Designing a minibinder against a C-type lysozyme inhibitor domain-containing protein

The target is a C-type lysozyme inhibitor domain-containing protein from Nostocales.

Target sequence: MKFHKLLMTTTAIVSTFGLWNIDSTPVVAQSAHPLVCDWVQTTTPATNRIAFQRNNTVTILYALGKYDTYKWAAPNSSSGTVNLTNGIRWINSSISSFPPNRNERYALDKNSILSFLGKQYRCKK

Starting binder sequence: MLKELKMLIEVVKKIPDEEKQKFLAGATVDTYVEAFVLGEGLSKEEAYKKLKEVLEEVREKLLDPKDEGMNKAYNLFMDYLEREFKEFLEEEAQ

All structures and outcomes described here are computed predictions, untested by experiment.

Trial 1. What does L24F, in the binder's helix 2, do? Result: Predicted binding is about the same, so the starting design remains the parent, the design on which the next edit is made. Leucine rests against target L61 and Y67. Phenylalanine keeps both and reaches target G65, while binder K20 gains hydrogen bonds to target Q53 and T57. The larger ring appears to fit, but the added contacts bring no clear benefit.

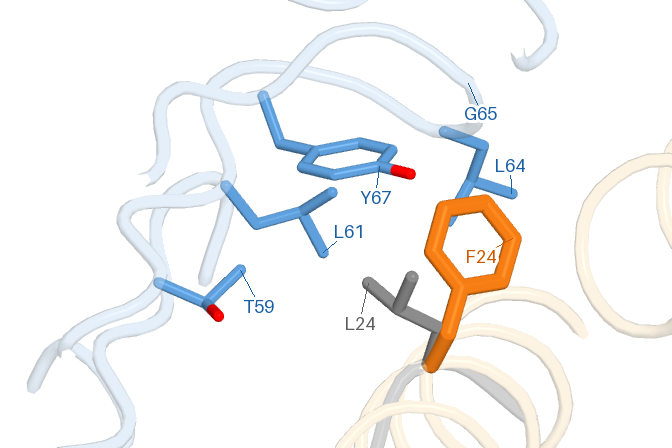
Binder edit L24F, with the old side chain in gray, the new one in orange, and target T59, L61, L64, G65 and Y67 in blue. Here and below, any dashes link polar atoms that lie close in one sampled model; the text follows the consensus of the predictions, so the two can differ.

Trial 2. How does the binder respond to L8T in helix 1? Result: Predicted binding is far weaker, and L8 stays. Leucine makes a nonpolar contact with target L64, whereas the threonine variant cannot be placed reliably on the target. A shorter, more polar side chain probably covers this hydrophobic spot poorly.

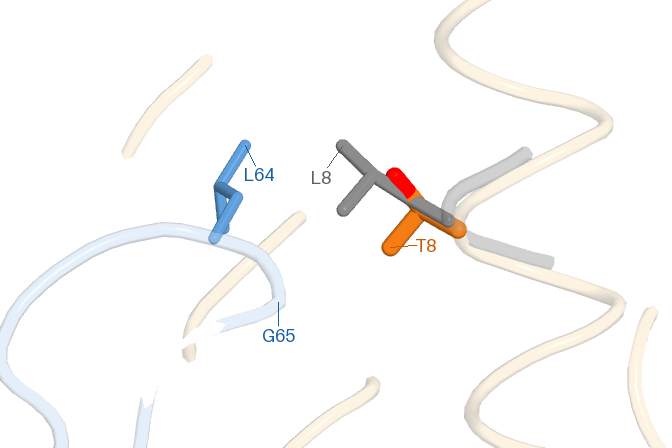
Binder edit L8T beside target L64 and G65.

Trial 3. What follows from K14N, further along helix 1? Result: Predicted binding is greatly reduced, and the edit is dropped. Lysine lies against target S93, and with asparagine no dependable arrangement of the complex emerges. The shorter side chain may lack the necessary reach, though the lost charge could also matter.

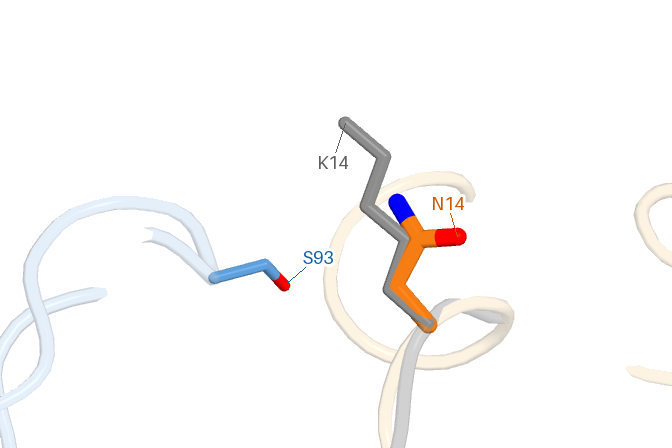
Binder edit K14N near target S93, with the variant overlaid on the parent's pose.

Trial 4. What is the effect of K20I in helix 2? Result: Predicted binding is stronger, and this variant becomes the parent. Lysine lay against target T69; isoleucine only grazes target Q53, T57 and T59, while binder D17 gains a hydrogen bond to target N55. A compact nonpolar side chain may suit this surface better than a flexible, charged one, but the gain could also be indirect.

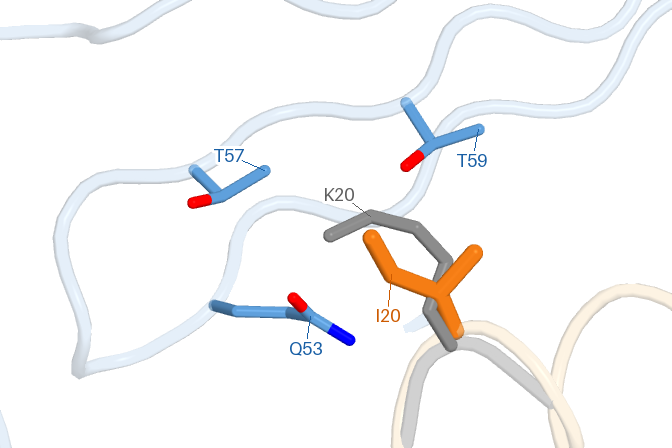
Binder edit K20I near target Q53, T57 and T59, with the old binder overlaid on the new pose.

Trial 5. How does E34W, in helix 2, fare? Result: It makes predicted binding much weaker, so E34 is retained. Glutamate sits against target P45 and hydrogen-bonds to the backbone of target A46. The variant has no convincing docked position, plausibly because tryptophan cannot accept that hydrogen bond and is bulky for a site beside this loop.

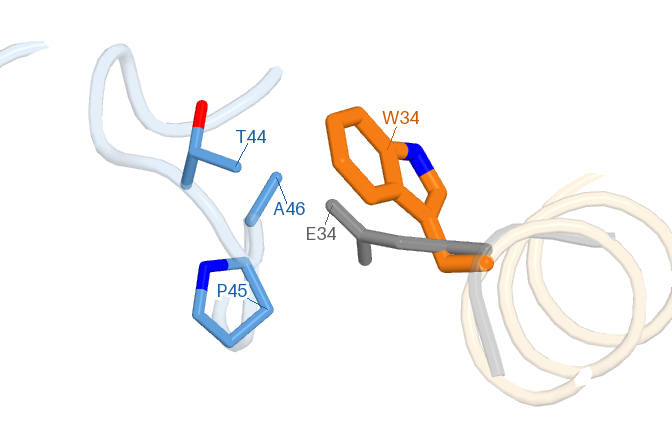
Binder edit E34W near target T44, P45 and A46, with the variant overlaid on the parent's pose.

Trial 6. What happens with D17N, in the loop between the binder's first two helices? Result: Predicted binding is essentially unchanged, and the parent stands. Aspartate's hydrogen bond to target N55 gives way to a faint contact from asparagine. This suggests that neither the bond nor the negative charge contributes much, and that the bond alone does not explain trial 4.

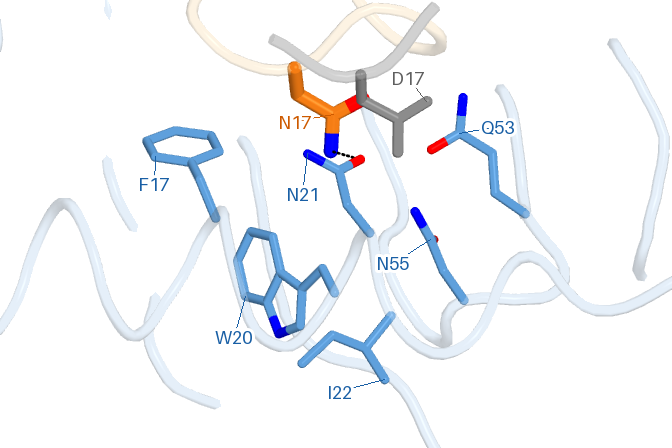
Binder edit D17N with target F17, W20, N21, I22, Q53 and N55.

Trial 7. What does F23W, in helix 2, change? Result: Predicted binding is reduced, and F23 stays. Phenylalanine nestles among target strand residues D38, R49, I50, A51, T59 and L61. Tryptophan keeps all but L61 and adds a hydrogen bond to target D38. The binder also shifts, pressing its V11 against target Y67 and S93 and its I20 against target T57. The larger ring seems to force a less favorable fit that the new contacts do not repay.

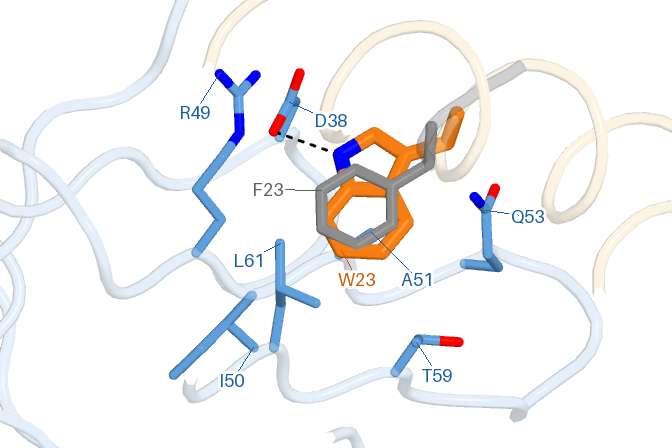
Binder edit F23W among target D38, R49, I50, A51, Q53, T59 and L61.

Trial 8. What comes of the charge reversal E87K in helix 4? Result: Predicted binding is improved, and the parent now carries K20I/E87K. Glutamate had no lasting contact with the target, and lysine merely brushes target K125, so direct contacts do not explain the gain. Nor does simple charge pairing, since both lysines are positive.

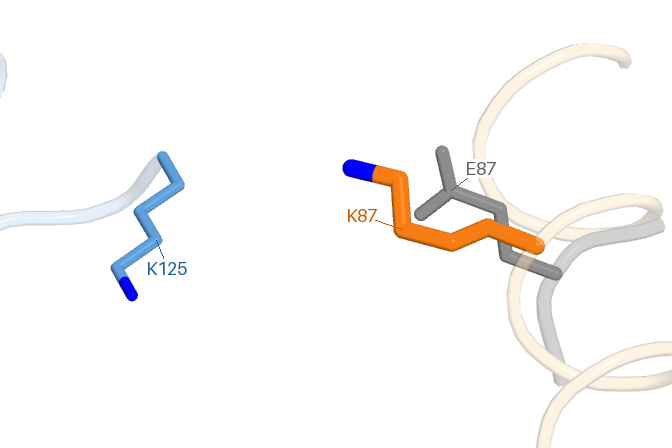
Binder edit E87K beside target K125.

Trial 9. How does F23R affect the binder? Result: Predicted binding is far weaker, and the parent keeps F23. The phenyl ring spans the target's strand surface around I50, A51 and L61, while with arginine the binder has no reliable placement. Burying a charge there is probably costly, especially near target R49, even with target D38 as a possible partner.

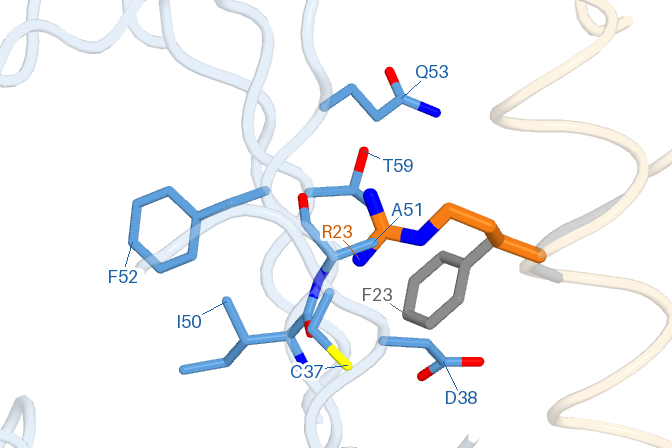
Binder edit F23R near target D38, I50, A51 and T59, with the variant overlaid on the parent's pose.

Trial 10. What does L24F do when made on the K20I/E87K parent? Result: This time predicted binding is sharply reduced, and L24 stays. Phenylalanine retains leucine's contacts with target L61 and Y67 and adds target L64 and G65, but the binder shifts and its I20 meets target Y67. Since the same edit was neutral in trial 1, tolerance for the ring apparently depends on the rest of the binder, perhaps on position 20, one helical turn away.

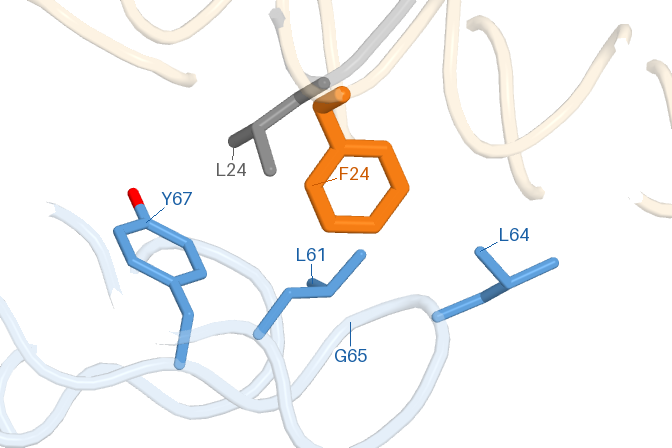
Binder edit L24F with target L61, L64, G65 and Y67.

Trial 11. What is the outcome of E19F, early in helix 2? Result: Predicted binding is much stronger, and the parent becomes E19F/K20I/E87K. Glutamate, hydrogen-bonded to target Q53 in the starting design, was by now only skimming it. Phenylalanine lies against both target A51 and Q53, and binder I20 gains contact with target Y67. The ring likely extends the nonpolar patch formed by binder F23, which also meets target A51.

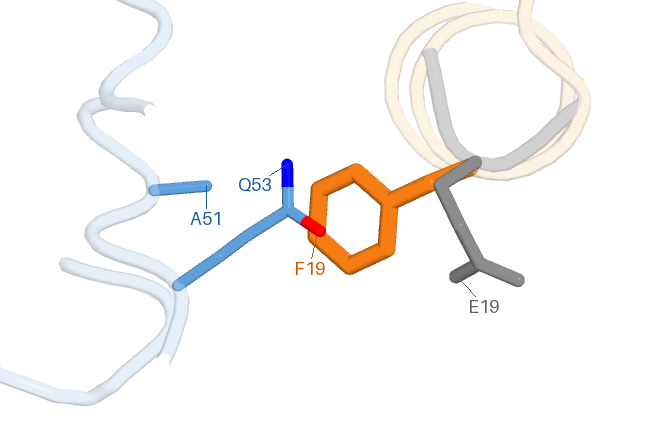
Binder edit E19F near target A51 and Q53, with the old binder overlaid on the new pose.

Trial 12. Does F36R, late in helix 2, alter predicted binding? Result: Predicted binding is about the same, and the edit is not carried forward. Neither side chain makes a persistent contact with the target, which probably explains why so large a chemical change matters so little.

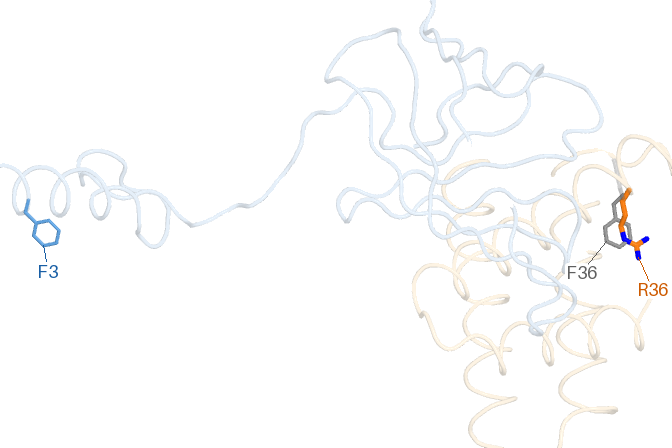
Binder edit F36R with target F3.

Trial 13. What does the charge reversal E10K, in helix 1, bring? Result: It leaves predicted binding effectively unchanged, and E10 stays. Neither glutamate nor lysine engages the target steadily here. The gain in trial 8 therefore seems unlikely to reflect a general preference for a more positive binder.

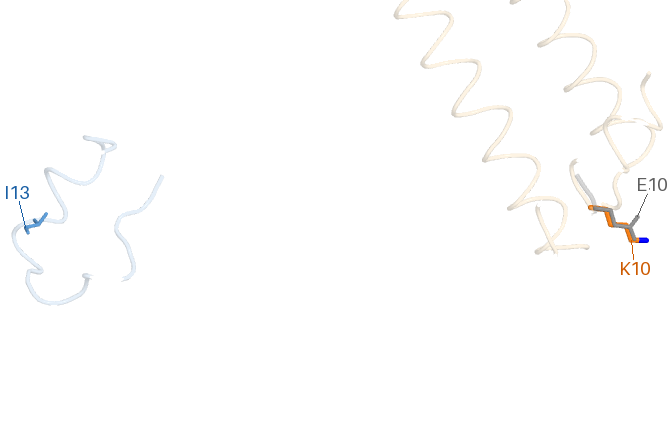
Binder edit E10K with target I13.

Trial 14. How does Y32F, in helix 2, compare with the parent? Result: Predicted binding is similar, so the parent is kept. Both rings make only glancing contact with target L64. Although the binder's position shifts, the tyrosine hydroxyl appears dispensable.

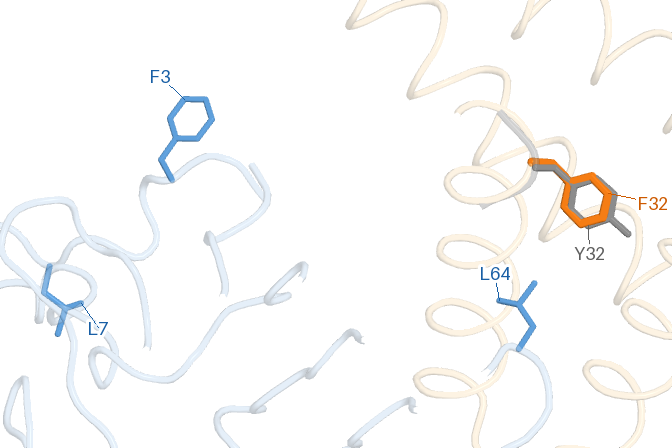
Binder edit Y32F with target F3, L7 and L64.

Trial 15. What happens with F19S in helix 2? Result: Predicted binding is greatly reduced, and F19 is retained. Serine replaces the ring's packing against target A51 and Q53 with backbone and side-chain hydrogen bonds to Q53. Binder I20 trades target Y67 for T57, and binder Y32 settles against target L64. Together with trial 11, this suggests that covering the surface here is worth more than hydrogen bonding to it.

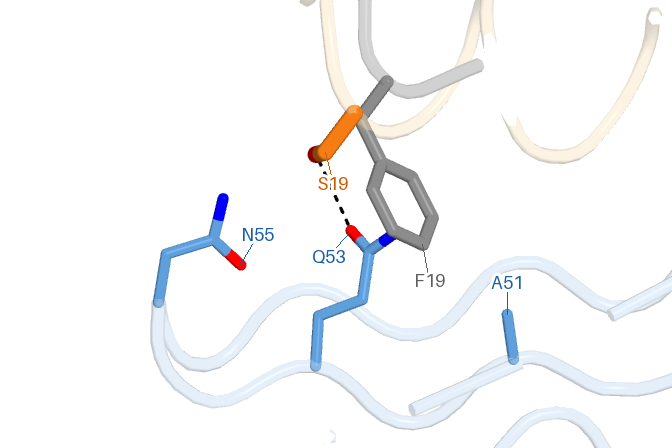
Binder edit F19S beside target A51, Q53 and N55.

Trial 16. What is the effect of P16L, in the binder loop before helix 2? Result: Predicted binding is far weaker, and P16 stays. Proline has no consistent target contact and the variant cannot be docked with confidence, so contacts offer no explanation. Proline's rigidity may help the loop hold the flanking helices in position.

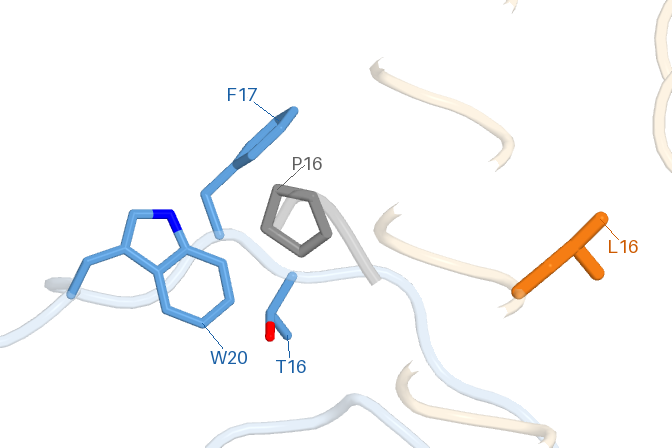
Binder edit P16L with target T16, F17 and W20, with the variant overlaid on the parent's pose.

The best design overall is E19F/K20I/E87K, with a confidently modelled interface and far stronger predicted binding than the starting design.

Final binder sequence: MLKELKMLIEVVKKIPDEFIQKFLAGATVDTYVEAFVLGEGLSKEEAYKKLKEVLEEVREKLLDPKDEGMNKAYNLFMDYLEREFKKFLEEEAQ

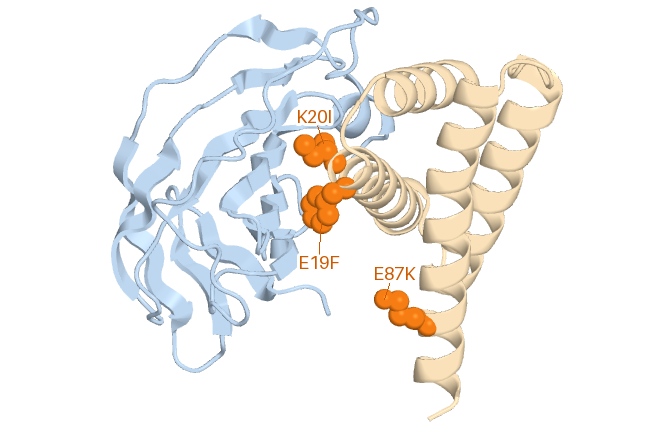
The whole final complex, with the target in pale blue, the binder in pale orange and the side chains that differ from the start as orange spheres.

The predictions favor a binder that lays a nonpolar face of helix 2 across the target's strands. Phenylalanine is the preferred residue among those tried at binder positions 19, over target A51 and Q53, and 23, over the adjoining patch that includes target I50, A51 and L61. Beside them, aliphatic side chains are favored, with binder I20 against target Y67 and binder L24 against target L61. The predictions also favor keeping binder L8 against target L64 and binder E34 at the backbone of target A46, along with binder K14, P16 and K87, whose roles are less clear.

Other modelled contacts were never tested by an edit. Binder V11 meets target N92 and S93, binder A27 meets target R49, binder T28 and T31 meet target L64, and binder L38 meets target T44 and P45. Acidic side chains supply the salt bridges, from binder D30 to target R49 and K124 and from binder E84 to target K124.

On the binder, the predictions argue against serine or glutamate at 19, tryptophan or arginine at 23, shorter polar residues at 8 and 14, tryptophan at 34 and leucine at 16. Phenylalanine at 24 is neutral at best. Overall, they favor well-fitted nonpolar packing on the target's strands over extra bulk or extra hydrogen bonds.